# Substitutions in an antibody Fv against a Marinimicrobia acetyltransferase

A tryptophan set in a β-strand was the most distinctive residue of the site on the target, [ribosomal protein bS18]-alanine N-acetyltransferase from a Marinimicrobia bacterium. The site also took in loops and helices bearing both acidic and basic side chains. All structures and binding outcomes described here were computed, and none was measured.

Target sequence: MEKEVIIREAKVNDIEKIMEIERVSFENPWSKPSFFRVMVDDVTKFFVADIDGKVVGYIVYWIIEDEAHVANIAVHPEMRGRGIGKKLLEKVLLDSREKNVSCINLEVNEKNEVAKNFYFKYGFEIVGVRKRYYSGHDDALLLTKKIER

Starting Fv: VH: EVQLQESGPSLVKPSQTLSLTCSVTGDFGIFDEWSWIRKFPGNKLEYMGYIIFPYLTDYHPSLKSRISITRDTSKNQHYLQLSSVTTEDTATYYCANDPYGYWGEGTLVTVSA VL: DIVLTQSPATLSVTPGDSVSLSCRASQSVSNYLHWYQQKSHESPRLLIKYASTLESGIPSRFSGSGSGTDFTLSINSVETEDFGMYFCQQDLGFPITFGGGTKLEIK

Predicted starting complex, target first:
Amino acid sequence: MEKEVIIREAKVNDIEKIMEIERVSFENPWSKPSFFRVMVDDVTKFFVADIDGKVVGYIVYWIIEDEAHVANIAVHPEMRGRGIGKKLLEKVLLDSREKNVSCINLEVNEKNEVAKNFYFKYGFEIVGVRKRYYSGHDDALLLTKKIER
Amino acid sequence: EVQLQESGPSLVKPSQTLSLTCSVTGDFGIFDEWSWIRKFPGNKLEYMGYIIFPYLTDYHPSLKSRISITRDTSKNQHYLQLSSVTTEDTATYYCANDPYGYWGEGTLVTVSA
Amino acid sequence: DIVLTQSPATLSVTPGDSVSLSCRASQSVSNYLHWYQQKSHESPRLLIKYASTLESGIPSRFSGSGSGTDFTLSINSVETEDFGMYFCQQDLGFPITFGGGTKLEIK
């Protein structure tokens, strides 16, 4: 039986599972207090991907003026390849259209081929490079998706 | 490599505002946490607060009325301002990038009349 | 605030000894407890994160254990470079707090 992925607002009780995913996904993970701080902020959007009550991914983004910025996105390594990342990005795209946002911005490590291909597939384009951004070694690619009307 | 360097005055008079700058080379990007920690005489450490780009901050409750942490993305710097200082604010001040394995060298600030 | 109490305050040892440093939290911090080393005239250095995970580049003679309220940092066969201050730190909740430190010194 296929299980439905539900995108819903993050809750305090989700933070522990979010931390588990964050710790295995990033060399420089966010702190637990930081996730709580973004959760209670009025401007910041914080959603989880939920399968049968289990958090399997999350996204944090901002909409400031006419631009959206994806600050953090992750899917549990064991749950990748199931379209969960797509559903998380679709939430940002939907919210951006409702708020007349002109573009969605994010940054990705130049050597992360899986993430790059994912973002290119969904209409993101390279608009800049930040040299030696990740851990002082790898460049960050600045990606933008224009929102068409 | 990531390098963090604190700068600012080493001597501040009571009732003035302490202003420090943290400069970062080897940049971890706009979305990282940026923290200020201080070490008092006697080796007591206090986590003062942090900023998550672009504007979200959280401060130690005892400092909340007089602390401000801000960032200038164009310069890859972040700043600490602590108003109405007293001699009890004499400490070595560190900036740090999350995770807490990247600390600056620290700068001693003395508050004295 | 979550208070972290470190003991002993000072530990005098000969290089080659194995030692354990204690950190006790005033309430459970789960595994959100980290250990730092600070040598004279240096910045703190992360040794152990999340109670027991050794930070990259830290010698394997360091190890951490515990959960909840009771945590231990162990050094197997102390080397001369290990002398200095050791701090525990919790980030289960805000404010983030540090322990008072343990000074490891040569006998």
């Amino acid at each position: 039986m296929e299980k439905e992925v539900i995108i819903r607002e993050a809750k305090v009780n989700d933070i522990e599972k979010i931390m588990e995913i964050e710790r295995v996904s990033f060399e420089n993970p966010w702190s637990k207090p930081s996730f709580f701080r973004v959760m209670v902020d009025d401007v910041t959007k914080f959603f989880v991907a939920d399968i049968d009550g289990k958090v399997v991914g999350y996204i944090v983004y901002w909409i400031i003026e006419d631009e959206a910025h994806v600050a953090n996105i992750a899917v549990h390594p064991e749950m990748r390849g199931r379209g969960i990342g797509k559903k998380l990005l679709e939430k940002v795209l939907l919210d951006s259209r409702e708020k007349n946002v002109s573009c969605i911005n994010l940054e990705v490590n130049e050597k992360n081929e899986v993430a790059k291909n994912f973002y290119f597939k969904y209409g993101f384009e390279i608009v800049g490079v930040r040299k030696r951004y990740y851990s002082g070694h790898d460049d960050a690619l600045l990606l933008t998706k224009k929102i068409e009307r | 490599e990531v390098q963090l360097q604190e700068s600012g005055p080493s001597l501040v008079k009571p009732s003035q505002t302490l202003s420090l700058t943290c400069s970062v080379t080897g940049d971890f990007g706009i979305f990282d946490e940026w923290s200020w920690i201080r070490k008092f005489p006697g080796n007591k450490l206090e986590y003062m607060g942090y900023i998550i780009f672009p504007y979200l901050t959280d401060y130690h409750p005892s400092l909340k009325s007089r602390i401000s942490i801000t960032r200038d993305t164009s310069k890859n710097q972040h700043y600490l301002q602590l108003s109405s200082v007293t001699t009890e604010d004499t400490a070595t001040y560190y900036c740090a990038n999350d995770p807490y394995g990247y600390w600056g060298e620290g700068t001693l600030v003395t508050v004295s009349a | 605030d979550i208070v972290l109490t470190q003991s002993p305050a000072t530990l005098s040892v000969t290089p080659g000894d194995s030692v354990s440093l204690s950190c006790r939290a005033s309430q459970s911090v789960s595994n959100y407890l980290h250990w730092y080393q600070q040598k004279s005239h240096e910045s703190p250095r992360l040794l152990i994160k999340y109670a027991s995970t050794l930070e990259s580049g830290i010698p394997s003679r360091f190890s951490g254990s515990g959960s909840g309220t009771d945590f231990t940092l162990s050094i197997n066969s102390v080397e001369t470079e290990d002398f200095g201050m050791y701090f525990c730190q919790q980030d289960l909740g805000f404010p983030i707090t540090f322990g008072g430190g343990t000074k490891l010194e040569i006998k």

Binder residues are marked HC (heavy chain) or LC (light chain) and numbered sequentially along each chain, not by an antibody scheme. In the starting model, HC Phe31, Pro54 and Tyr55 gathered around target Trp62, while the LC loops met target Glu16, Met19, Arg23 and Lys32. Each design was compared with the baseline, the best design up to that point.

## HC Phe31Leu

With HC Phe31Leu in CDR-H1, the modelled interface deteriorated. The phenylalanine had rested against target Trp62 and Ala71, whereas the leucine design could not be placed reliably on the target. Leucine is also hydrophobic, so the size or flat face of the ring was probably what mattered.

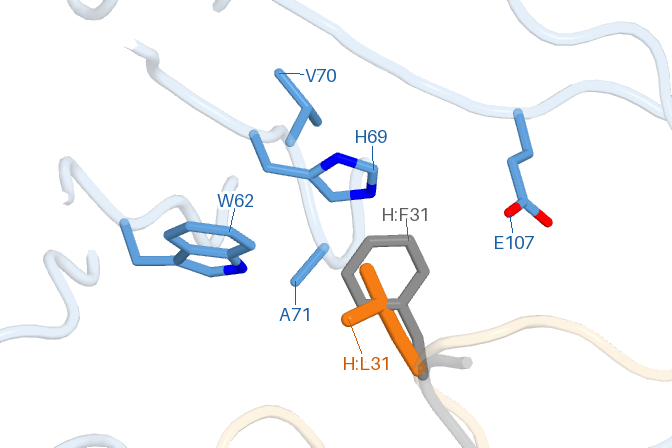
HC Phe31Leu near target Trp62, Ala71 and Glu107, with the old side chain in gray, the new one in orange and target residues in blue. The close-ups each come from a single predicted structure, whose polar contacts are dashed; only those that persist from model to model count as bonds in the text.

## LC Tyr50Ser

LC Tyr50Ser in CDR-L2 came out behind in the prediction. The tyrosine had lain against target Arg23, and no dependable binding geometry emerged without it. Serine keeps a hydroxyl but offers no ring for an arginine to lie along, which may explain the loss.

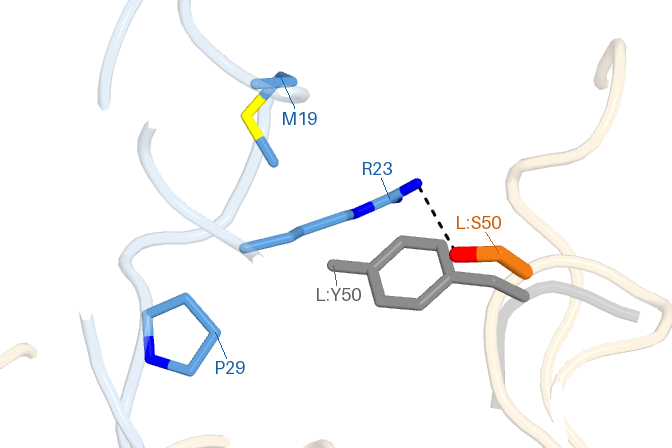
LC Tyr50Ser beside target Met19, Arg23 and Pro29.

## HC Tyr55Thr and LC Tyr50Glu

When HC Tyr55Thr was combined with LC Tyr50Glu, the modelled interface deteriorated sharply. HC Tyr55, in CDR-H2, had hydrogen-bonded to target Asp41 and touched Val43 and Trp62, while LC Tyr50 had covered target Arg23. Both rings were removed at once and the resulting placement was uncertain, so this design could not separate their effects.

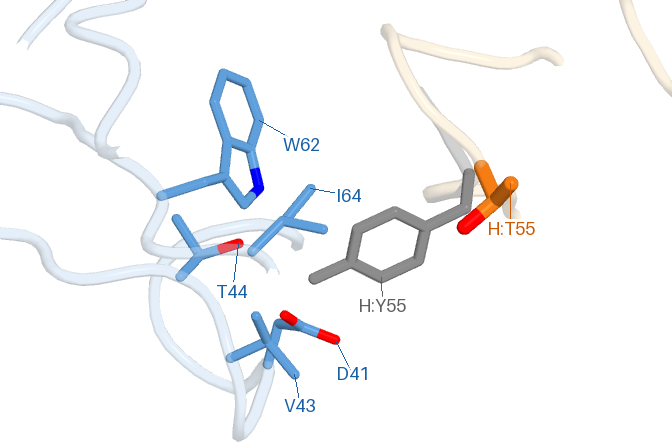
HC Tyr55Thr, overlaid on the earlier design's pose, with target Asp41, Val43 and Trp62.

## LC Phe94Pro

The design carrying LC Phe94Pro in CDR-L3 fell behind in the prediction. The phenylalanine had only grazed target Pro33, yet the proline design had no well-defined position on the target. So slight a contact hardly explained the result, and proline may instead have distorted the loop.

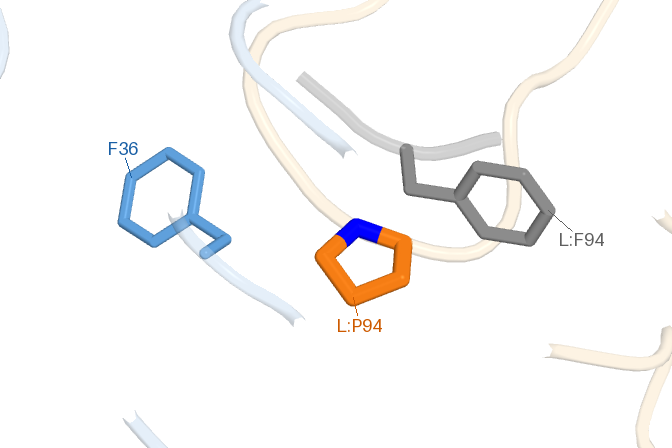
LC Phe94Pro shown with target Phe36.

## HC Phe28Pro and HC Ile52Arg

Together, HC Phe28Pro and HC Ile52Arg came out far behind in the prediction. HC Phe28, in CDR-H1, had made no consistent target contact, and HC Ile52, in CDR-H2, had sat against target Ser34. No trustworthy complex was obtained. Proline could have strained its loop, or the long, positive arginine could have fitted poorly near target Arg37, but neither was tested alone.

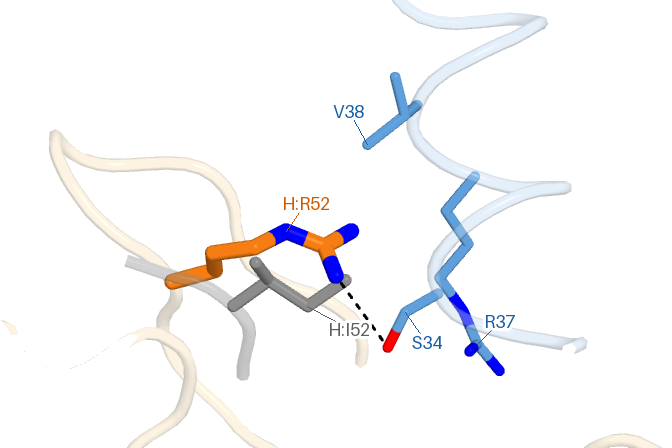
HC Ile52Arg next to target Ser34, Arg37 and Val38.

## HC Phe28Tyr

HC Phe28Tyr left the prediction essentially unchanged and was not kept. Where the phenylalanine had lacked a stable partner, the tyrosine brushed target Arg130, and elsewhere HC Tyr55 lost its contact with target Trp62. The position seemed to tolerate an added hydroxyl without profiting from it.

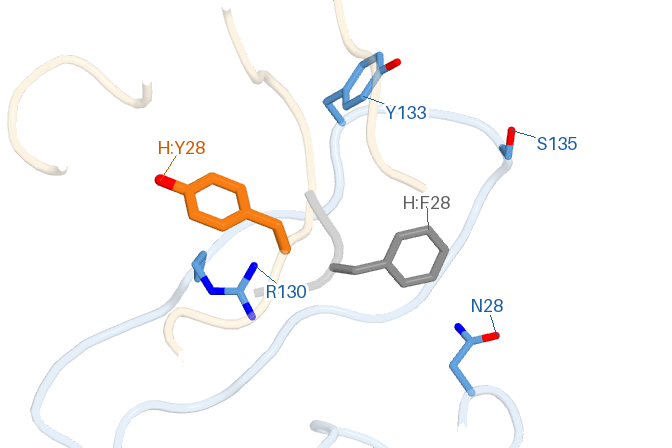
HC Phe28Tyr among target Asn28, Arg130, Tyr133 and Ser135.

## HC Phe28Tyr and LC Tyr32Trp

Pairing HC Phe28Tyr with LC Tyr32Trp made the modelled interface deteriorate severely. LC Tyr32, in CDR-L1, had hydrogen-bonded to target Glu16 and nestled against Met19 and Lys32, but the new design could not be positioned with confidence. Because the HC substitution alone had been neutral, the tryptophan was the likelier cause. It lacks the phenolic hydroxyl and may have been too bulky for the space.

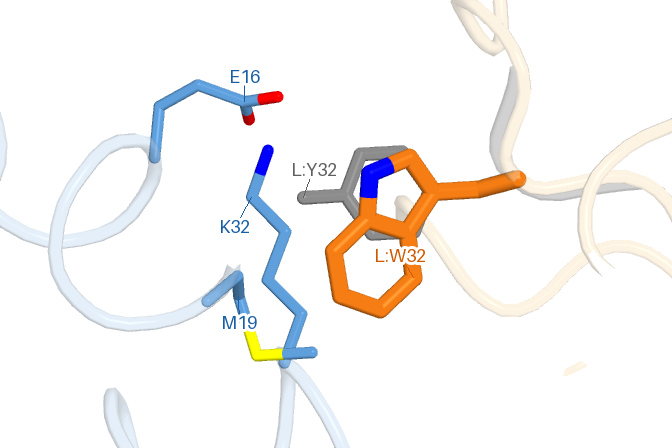
LC Tyr32Trp, superimposed on the earlier design's pose, with target Glu16, Met19 and Lys32.

## LC Tyr50Glu

On its own, LC Tyr50Glu came out far behind in the prediction. A glutamate might in principle pair with target Arg23, but the tyrosine's packing there gave way to no reliable arrangement. Opposite charge apparently could not replace the ring. This substitution was also enough to account for the earlier loss alongside HC Tyr55Thr, whose own effect remained unknown.

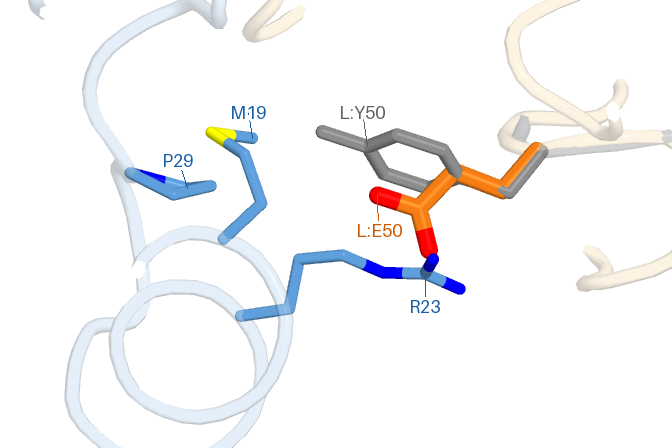
LC Tyr50Glu, overlaid on the earlier design's pose, with target Met19, Arg23 and Pro29.

## HC Gly29His

A large deterioration of the modelled interface followed HC Gly29His in CDR-H1. The glycine had no persistent target contact and the histidine design had no secure placement, so contacts offered no explanation. The loop may have needed glycine's small size or backbone freedom.

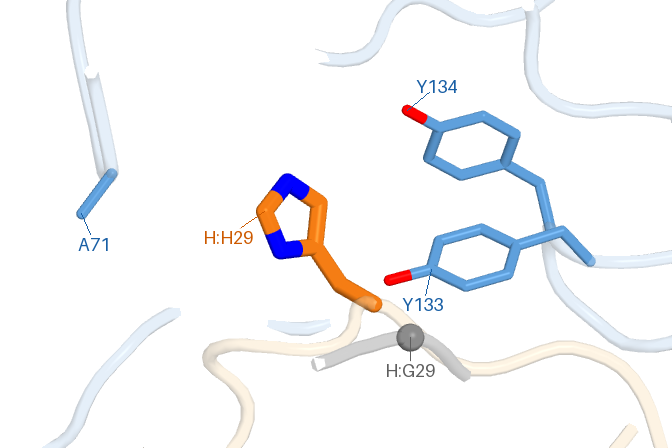
HC Gly29His, placed on the earlier design's pose, with target Ala71, Tyr133 and Tyr134.

## LC Tyr50Arg

LC Tyr50Arg put the design far behind in the prediction. The ring that had met target Arg23 was gone, and the complex was again poorly defined. Repulsion between the arginines may have contributed, but since small, acidic and basic replacements had all lost ground, the missing aromatic surface was the simplest shared explanation.

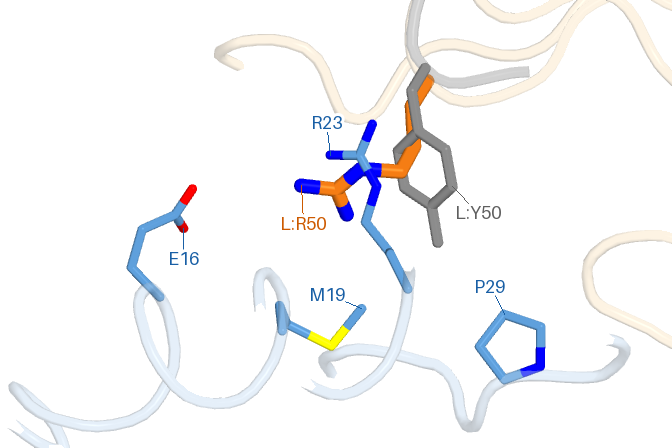
LC Tyr50Arg, superimposed on the earlier design's pose, with target Glu16, Met19, Arg23 and Pro29.

## LC Asn31Asp

With LC Asn31Asp in CDR-L1, the modelled interface improved, and this design became the baseline. The asparagine had only skimmed target Arg23, whereas the aspartate formed a salt bridge with it. The gain probably came from adding a complementary charge with little change in shape, while LC Tyr50 was retained. Elsewhere, HC Phe31 gained contact with target Glu107, and HC Tyr55 lost contact with target Trp62.

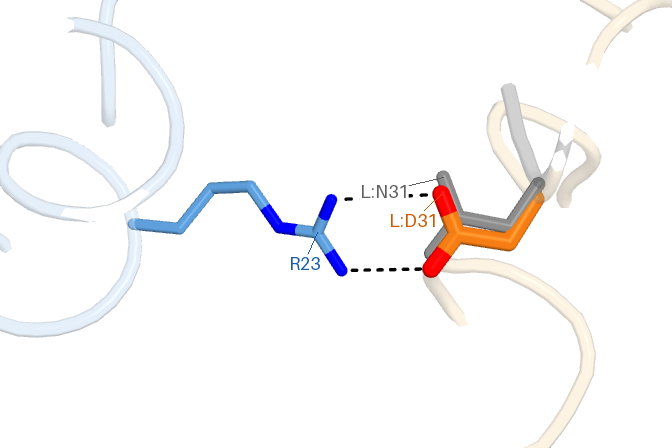
LC Asn31Asp beside target Arg23.

## HC Asp32Asn and HC Leu56Gln

The combination of HC Asp32Asn and HC Leu56Gln came out far behind the new baseline in the prediction. In CDR-H1, the aspartate had no regular target partner, and the asparagine lightly touched target Tyr133. In CDR-H2, the leucine had lain against target Val38 and Asp41; the glutamine left Val38, met Arg37 and hydrogen-bonded to Asp41.

Hydrogen bonds also appeared between the HC Phe28 backbone and target Arg130, and between HC Tyr50 and the backbone of target Pro33. Losing hydrophobic packing or a negative charge may have outweighed these bonds, but neither substitution could be singled out.

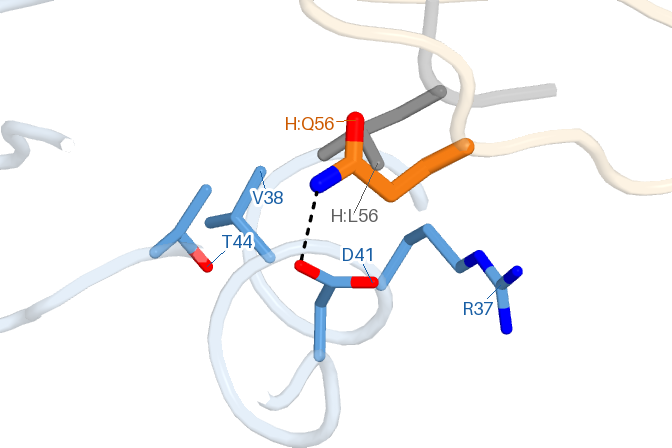
HC Leu56Gln with target Arg37, Val38, Asp41 and Thr44.

## HC Tyr55Trp

HC Tyr55Trp came out ahead in the prediction and was carried forward with LC Asn31Asp. In the baseline, the tyrosine had made only glancing contact with target Asp41 and Val43. The tryptophan settled against target Val43, Trp62 and Ile64, and nearby HC Phe53 gained packing with target Trp30, Val38 and Ala71. The larger indole probably covered this hydrophobic patch more fully and helped seat CDR-H2.

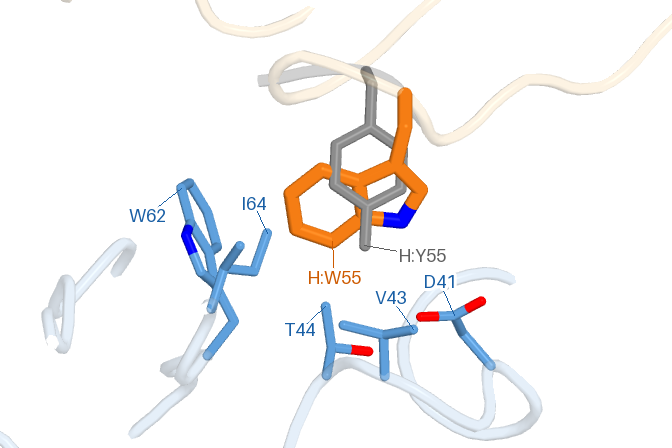
HC Tyr55Trp near target Asp41, Val43, Trp62 and Ile64.

## HC Pro99Asn and LC Leu92Asp

The modelled interface improved when HC Pro99Asn and LC Leu92Asp were introduced together, and both entered the baseline. In CDR-H3, the proline had made no lasting target contact, whereas the asparagine lay against target Asn28 and hydrogen-bonded to the backbone of Asn28 and Pro29. Neighbouring HC Tyr100 gained packing and a hydrogen bond with target Asn28, and HC Ile30 reached target Glu107.

In CDR-L3, the leucine's packing against target Lys32 was replaced by a salt bridge, although the aspartate also lay near the like charge of target Glu16. Either substitution, or both, could have produced the gain.

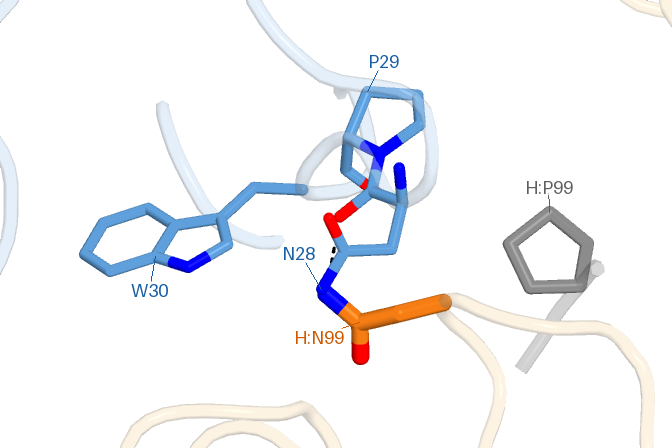
HC Pro99Asn, with the old binder overlaid on the new pose, beside target Asn28, Pro29 and Trp30.

## HC Leu56Trp

HC Leu56Trp came out behind in the prediction and was not retained. The tryptophan kept the leucine's contacts with target Arg37, Val38 and Asp41, reached Trp62 and Thr44, and hydrogen-bonded to the latter. However, HC Phe53 lost its packing against target Trp30, Val38 and Trp62. The indole seemed to gain its contacts by displacing a well-seated neighbour.

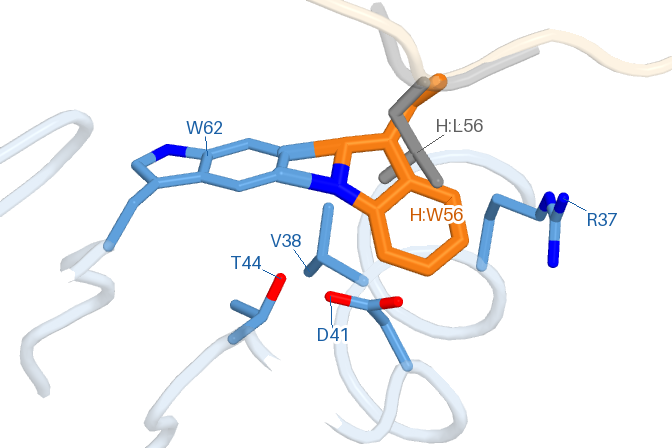
HC Leu56Trp among target Arg37, Val38, Asp41, Thr44 and Trp62.

## The final design

The best design combined LC Asn31Asp, HC Tyr55Trp, HC Pro99Asn and LC Leu92Asp. It came out far ahead of the starting Fv in the prediction, and its interface was modelled with confidence.

Final Fv: VH: EVQLQESGPSLVKPSQTLSLTCSVTGDFGIFDEWSWIRKFPGNKLEYMGYIIFPWLTDYHPSLKSRISITRDTSKNQHYLQLSSVTTEDTATYYCANDNYGYWGEGTLVTVSA VL: DIVLTQSPATLSVTPGDSVSLSCRASQSVSDYLHWYQQKSHESPRLLIKYASTLESGIPSRFSGSGSGTDFTLSINSVETEDFGMYFCQQDDGFPITFGGGTKLEIK

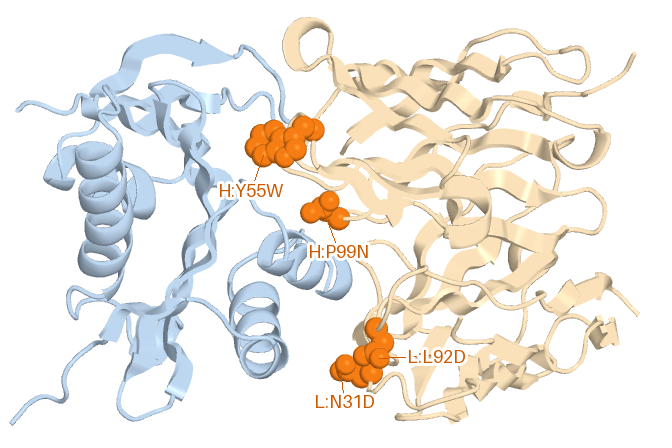
The whole final complex, with the target in pale blue, the binder in pale orange and side chains that differ from the start as orange spheres.

## What the predictions favoured at this site

The predictions favoured aromatic coverage of the hydrophobic patch around target Trp62, supplied by HC Phe31, Phe53 and Trp55, with the smaller HC Leu56 against target Val38. On the charged helical surface, they favoured tyrosines accompanied by aspartates: LC Tyr50 and Asp31 at target Arg23, LC Tyr32 at target Glu16, and LC Asp92 at target Lys32. HC Asn99 offered a small polar amide to the target backbone at Asn28 and Pro29, although it and LC Asp92 were supported only as a pair.

They disfavoured giving up the ring at HC 31 or LC 50, even where a complementary charge took its place, and adding bulk at HC Gly29, HC Leu56 and probably LC Tyr32. Proline at LC 94 also fared poorly, as did HC Phe28Pro with Ile52Arg and HC Asp32Asn with Leu56Gln. Overall, predicted binding benefited from new contacts that left the existing aromatic packing largely in place.